# Refining a helical minibinder against bacterial thioredoxin

The target is a bacterial thioredoxin, a small protein that reduces disulfides using a pair of cysteines.

Target sequence: MAGPNTLEFTDENFEAEVEGAGVPVLVDFWAEWCGPCQMLGPVIDELATDFNDRARVGKLDFDAAPQTAARFGVHSIPTVILFHEGKEVDRIVGLRPKADYQKRLEALLASA

Starting binder, 72 residues: MRRRRRRRRLEEEFMQMMQDNFEAVRRYFMRRIRRLRAAGQHEEARELRRQYERHLDQAYEDYRDLYRQLFE

The site centers on the target's Trp33, Cys34, Gly35 and Pro36. Around them lie Met39 and loops bearing Phe62 and Asp63, His75 to Pro78, and Gly94 and Leu95. The binder covers this surface with two helices. All structures and binding outcomes here are computed, and none has been tested experimentally.

## Step 1: R54K

When R54K is introduced into the starting design, predicted binding declines. On helix 2, the binder's Arg54 packs against the target's His75 and hydrogen-bonds to its backbone. Lysine keeps the charge but only grazes His75 and Ser76, suggesting that arginine's reach and broad guanidinium group matter. The starting design remains the running best.

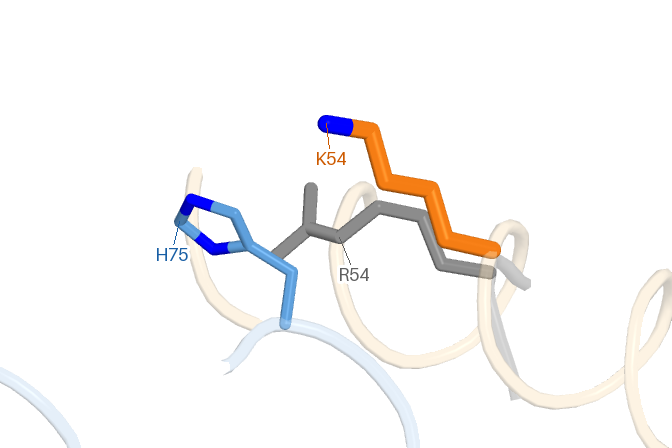
R54K beside the target's His75, with the old side chain gray, the new one orange and target residues blue. Only one of the repeated predictions is pictured each time, with dashes for its possible hydrogen bonds; the text goes by what most predictions agree on, which may be fewer bonds.

## Step 2: Y28H and A38R

Under Y28H and A38R, predicted binding is better. On helix 1, histidine retains tyrosine's packing and hydrogen bond with the target's Trp33, though the bond to Asp63 is absent in this model. Binder position 38 makes no steady contact either way.

Elsewhere, the binder's Arg32 gains a salt bridge to the target's Asp63, while Arg54 loses its hydrogen bond. The smaller ring may make room for Arg32, but neither edit can be credited alone. Both carry forward.

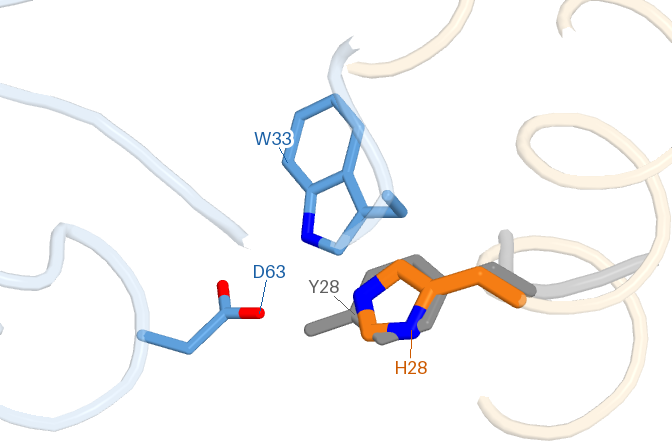
Y28H with the target's Trp33 and Asp63.

## Step 3: V25P and L66K

Carrying V25P and L66K, the modelled complex appears far less stable than the running best. The binder's Val25 rests on the target's Trp33 and its Leu66 on Met39, whereas the variant cannot be placed reliably. Proline may disrupt helix 1, and lysine brings charge to a nonpolar contact. Both edits are dropped.

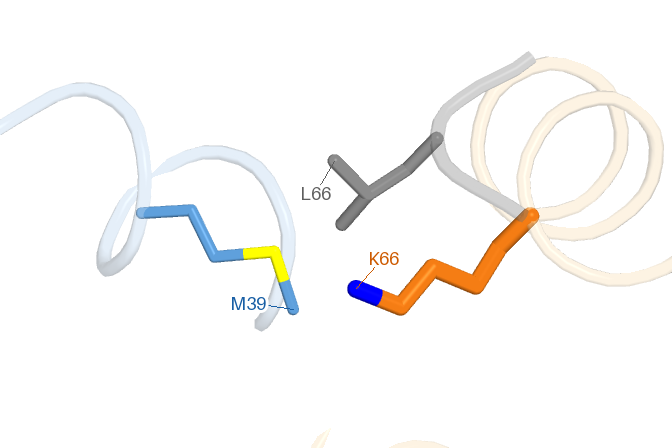
L66K, overlaid on the earlier design's pose, near the target's Met39.

## Step 4: N21H and Q51W

When N21H and Q51W are introduced, the predicted complex is much weaker. On helix 1, His21 preserves asparagine's hydrogen bonds to the backbone of the target's Trp33 and Gly35, and adds packing from Cys34 to Pro36. On helix 2, Gln51 touches only the target's Phe62, while tryptophan also reaches Trp33 and the His75 loop, forming backbone hydrogen bonds there. These richer contacts do not explain the loss. Neither edit stays.

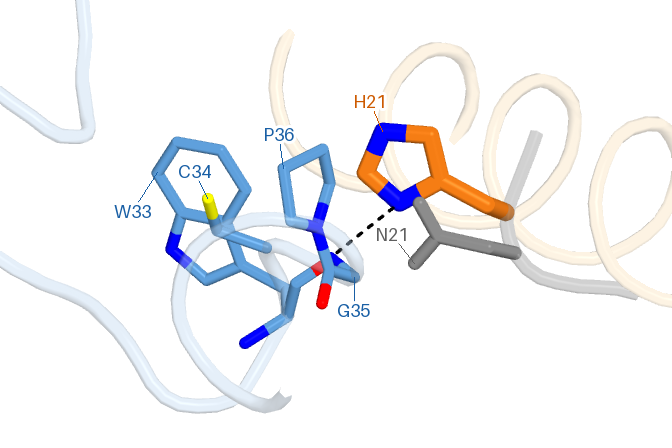
N21H beside the target's Trp33, Cys34, Gly35 and Pro36.

## Step 5: H55N

When H55N is introduced into the running best, predicted binding improves. The binder's His55, on helix 2, packs against the target's Trp33 and Ile77 and hydrogen-bonds to the Ile77 backbone. Asparagine keeps that bond and packs against Trp33 and Ser76. A compact amide plausibly satisfies the backbone with less crowding than a ring. H55N is retained.

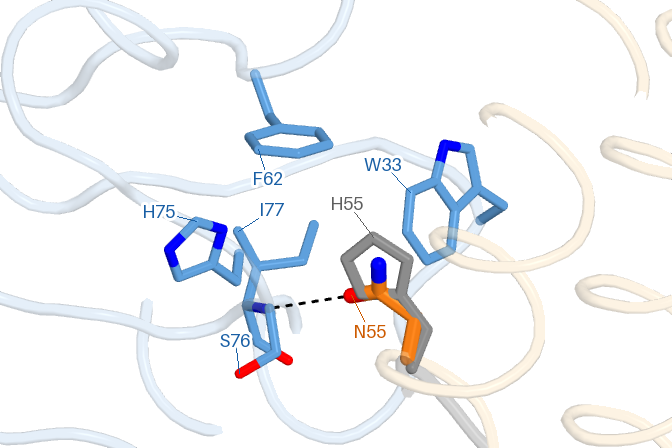
H55N among the target's Trp33, Phe62, His75, Ser76 and Ile77.

## Step 6: N55F

Under N55F, predicted binding is worse. Phenylalanine extends the packing to the target's Phe62, His75 and Ile77, but its ring cannot hydrogen-bond to the Ile77 backbone. The binder's His28 also loses a bond to the target's Asp63, present in the running best. The extra nonpolar contact apparently fails to repay these losses, so Asn55 stays.

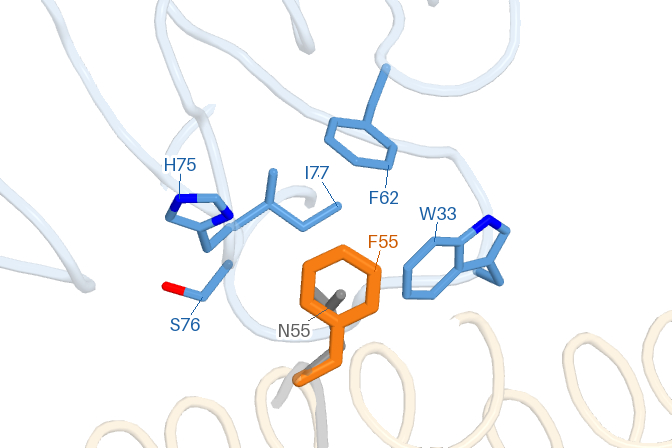
N55F among the target's Trp33, Phe62, His75, Ser76 and Ile77.

## Step 7: F29Y and L66A

Carrying F29Y and L66A, the modelled complex appears much less stable than the running best. The binder's Phe29 packs against the target's Trp33 and its Leu66 against Met39, but the variant has no dependable binding pose. The added hydroxyl may fit poorly, or alanine may be too short to reach Met39. Both edits are discarded.

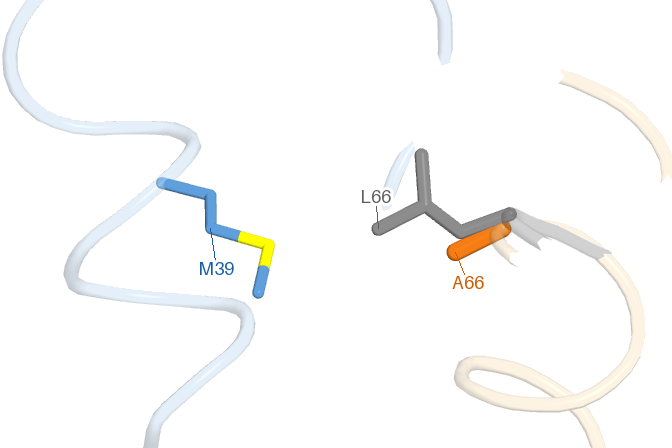
L66A, overlaid on the earlier design's pose, near the target's Met39.

## Step 8: Q58Y and D62M

When Q58Y and D62M are introduced, the predicted complex is far weaker. On helix 2, Gln58 hydrogen-bonds to the target's Ser76, while Asp62 lies against Pro36, Gly94 and Leu95 and bonds to the Leu95 backbone. The variant's placement is uncertain. Methionine is a poor substitute for a carboxylate as a hydrogen-bond acceptor, which could contribute, as could tyrosine's bulk. The running best is unchanged.

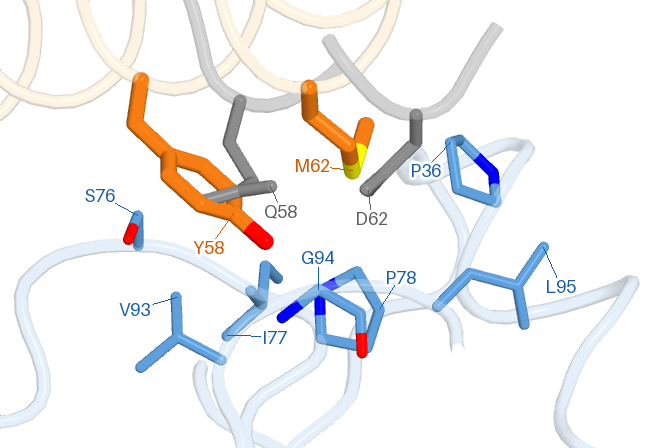
Q58Y and D62M near the target's Pro36, Ser76, Gly94 and Leu95.

## Step 9: A24K and A59I

When A24K and A59I are introduced into the running best, predicted binding improves. On helix 1, Ala24 only brushes the target's Trp33, whereas lysine packs against it and forms a salt bridge with Glu32. On helix 2, Ala59 has no steady contact, but isoleucine reaches the target's Trp33, Cys34 and Pro36. Charge pairing and nonpolar filling may both help, though their shares are unknown. Both carry forward.

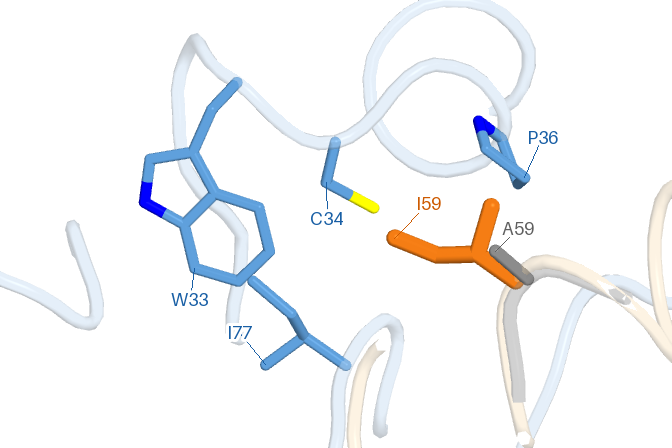
A59I with the target's Trp33, Cys34, Pro36 and Ile77.

## Step 10: L66G

Under L66G, predicted binding is far worse. The binder's leucine packs against the target's Met39, and glycine loses that contact. Glycine may also loosen helix 2. This single edit suggests that replacing Leu66 could have contributed in steps 3 and 7 too. Leucine stays.

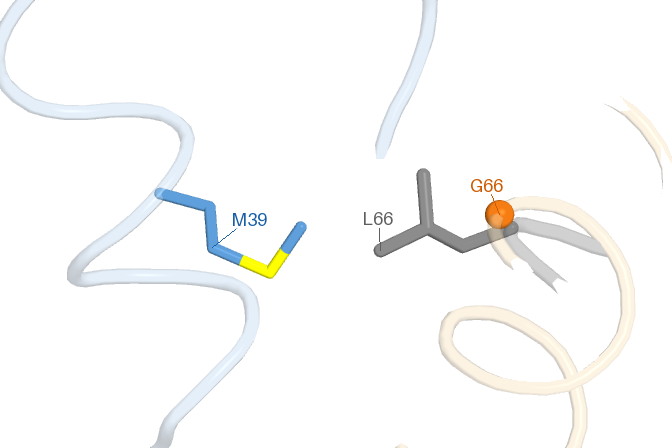
L66G opposite the target's Met39.

## Step 11: M17I

Carrying M17I, the modelled complex appears about as stable as the running best. The binder's Met17, on helix 1, touches the target's Met39, while the shorter isoleucine makes no lasting contact. This contact therefore seems dispensable. With no clear gain, Met17 remains.

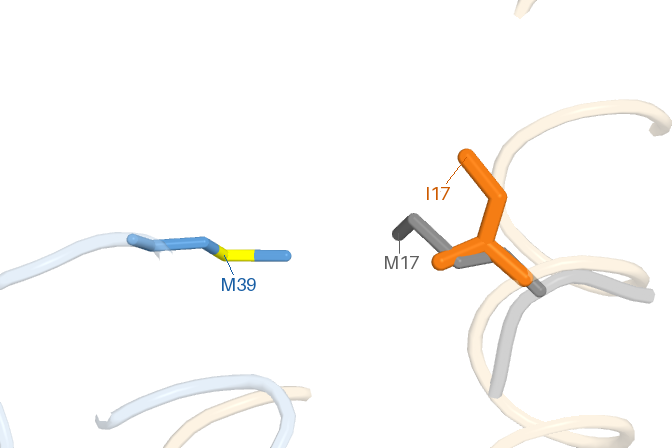
M17I near the target's Met39.

## Step 12: H28L

When H28L is introduced, the predicted complex is much weaker. The binder's His28 packs against the target's Trp33 and hydrogen-bonds to both Trp33 and Asp63. With leucine, no credible pose emerges. Tyrosine and histidine both offer a ring that can hydrogen-bond, and leucine's lack of one is a likely cause. His28 stays.

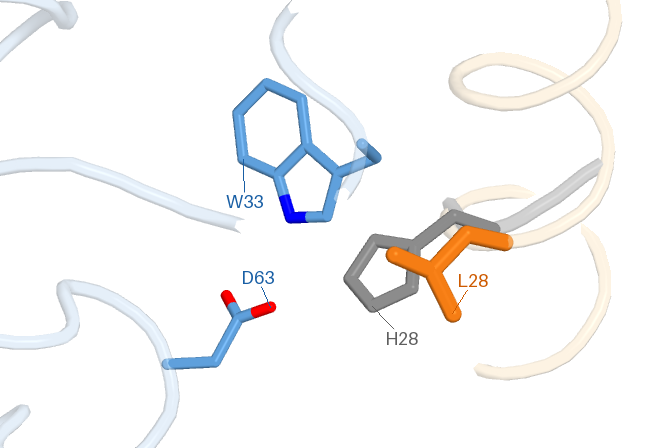
H28L, overlaid on the earlier design's pose, with the target's Trp33 and Asp63.

## Step 13: Q19A and Q58R

When Q19A and Q58R are introduced into the running best, predicted binding holds roughly steady. Binder position 19 has no steady target contact before or after. Arg58 packs against the target's Ser76 and Gly94 just as glutamine does, so either long polar side chain seems acceptable. Neither edit is adopted.

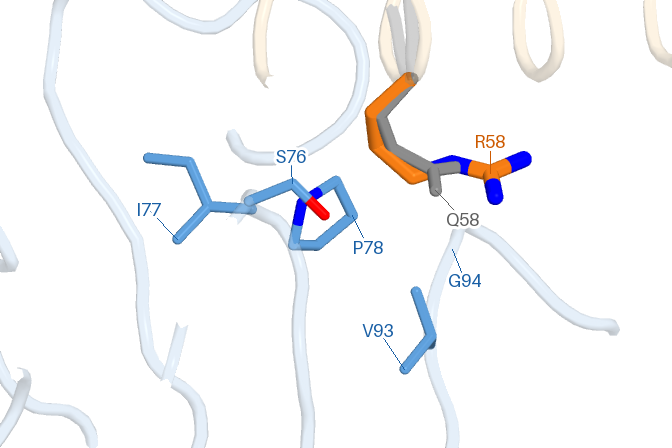
Q58R near the target's Ser76, Pro78, Val93 and Gly94.

## Step 14: V25H and R54T

Under V25H and R54T, predicted binding is worse. The binder's His25 packs against the target's Trp33, as valine does. Thr54 still touches the target's His75 but lacks the backbone hydrogen bond that Arg54 again makes in the running best.

Elsewhere, the binder's Asn55 gains a bond to that backbone and Lys24 gains packing with the target's Glu32, while Gln58 and Ile59 lose contact with the target's Gly94 and Cys34, respectively. The result echoes step 1, although V25H may share responsibility. Both edits are dropped.

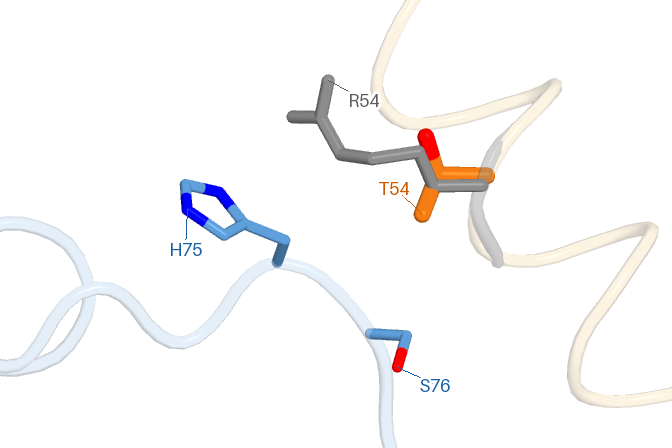
R54T beside the target's His75 and Ser76.

## Step 15: I59V and D62E

Carrying I59V and D62E, the modelled complex appears far less stable than the running best. The binder's Ile59 and Asp62 both meet the target's Pro36, and the variant finds no reliable pose. Each edit changes the length by just one carbon, yet valine may underfill the space beside the target's Trp33, or glutamate may overshoot the Leu95 backbone. Neither is kept.

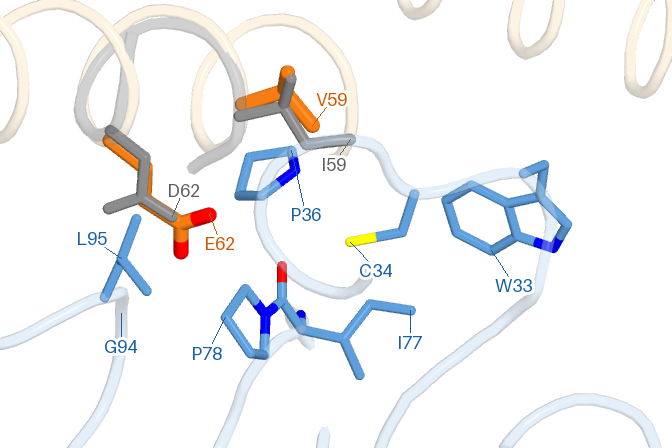
I59V and D62E near the target's Trp33, Pro36, Gly94 and Leu95.

## Step 16: N21T and N55W

When N21T and N55W are introduced, the predicted complex is much weaker. Both binder asparagines bond to the target's backbone, Asn21 at Trp33 and Gly35, and Asn55 at Ile77. The variant's pose is unresolved. Threonine may fall short, or tryptophan may crowd the site. Both edits are discarded.

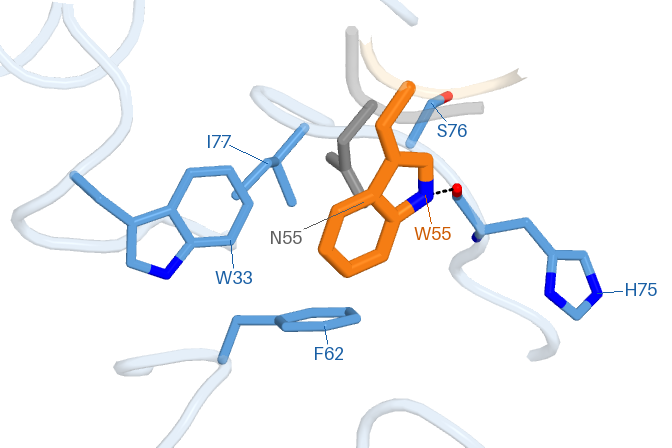
N55W among the target's Trp33, Phe62, His75, Ser76 and Ile77.

## What this target wants

The best design comes from step 9 and carries Y28H, A38R, H55N, A24K and A59I. Its modelled interface is confident, and its predicted binding is far better than that of the starting design.

Final binder: MRRRRRRRRLEEEFMQMMQDNFEKVRRHFMRRIRRLRRAGQHEEARELRRQYERNLDQIYEDYRDLYRQLFE

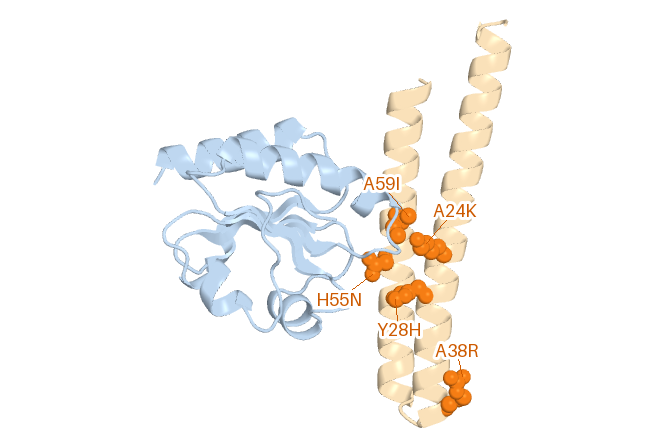
The final complex, with the target pale blue, the binder pale orange and side chains that differ from the start as orange spheres.

The predictions favor surrounding the target's Trp33 with the binder's Val25, Phe29 and Ile59, plus a hydrogen-bonding ring at position 28. They also favor Leu66 against the target's Met39, while binder position 17 tolerates losing that contact.

Polar groups appear to work best when sized to reach the target's backbone. Asn55 meets Ile77 and Arg54 meets His75, each supported by single edits. Asn21 meets Trp33 and Gly35, and Asp62 meets Leu95, though these binder residues were changed only in pairs. At the edge, the binder's Lys24 and Arg32 supply positive charges for the target's Glu32 and Asp63.

The predictions argue against glycine at binder position 66, leucine at 28, lysine at 54 and phenylalanine at 55. Above all, they caution against adding bulk simply to gain contacts, especially when it costs a backbone hydrogen bond.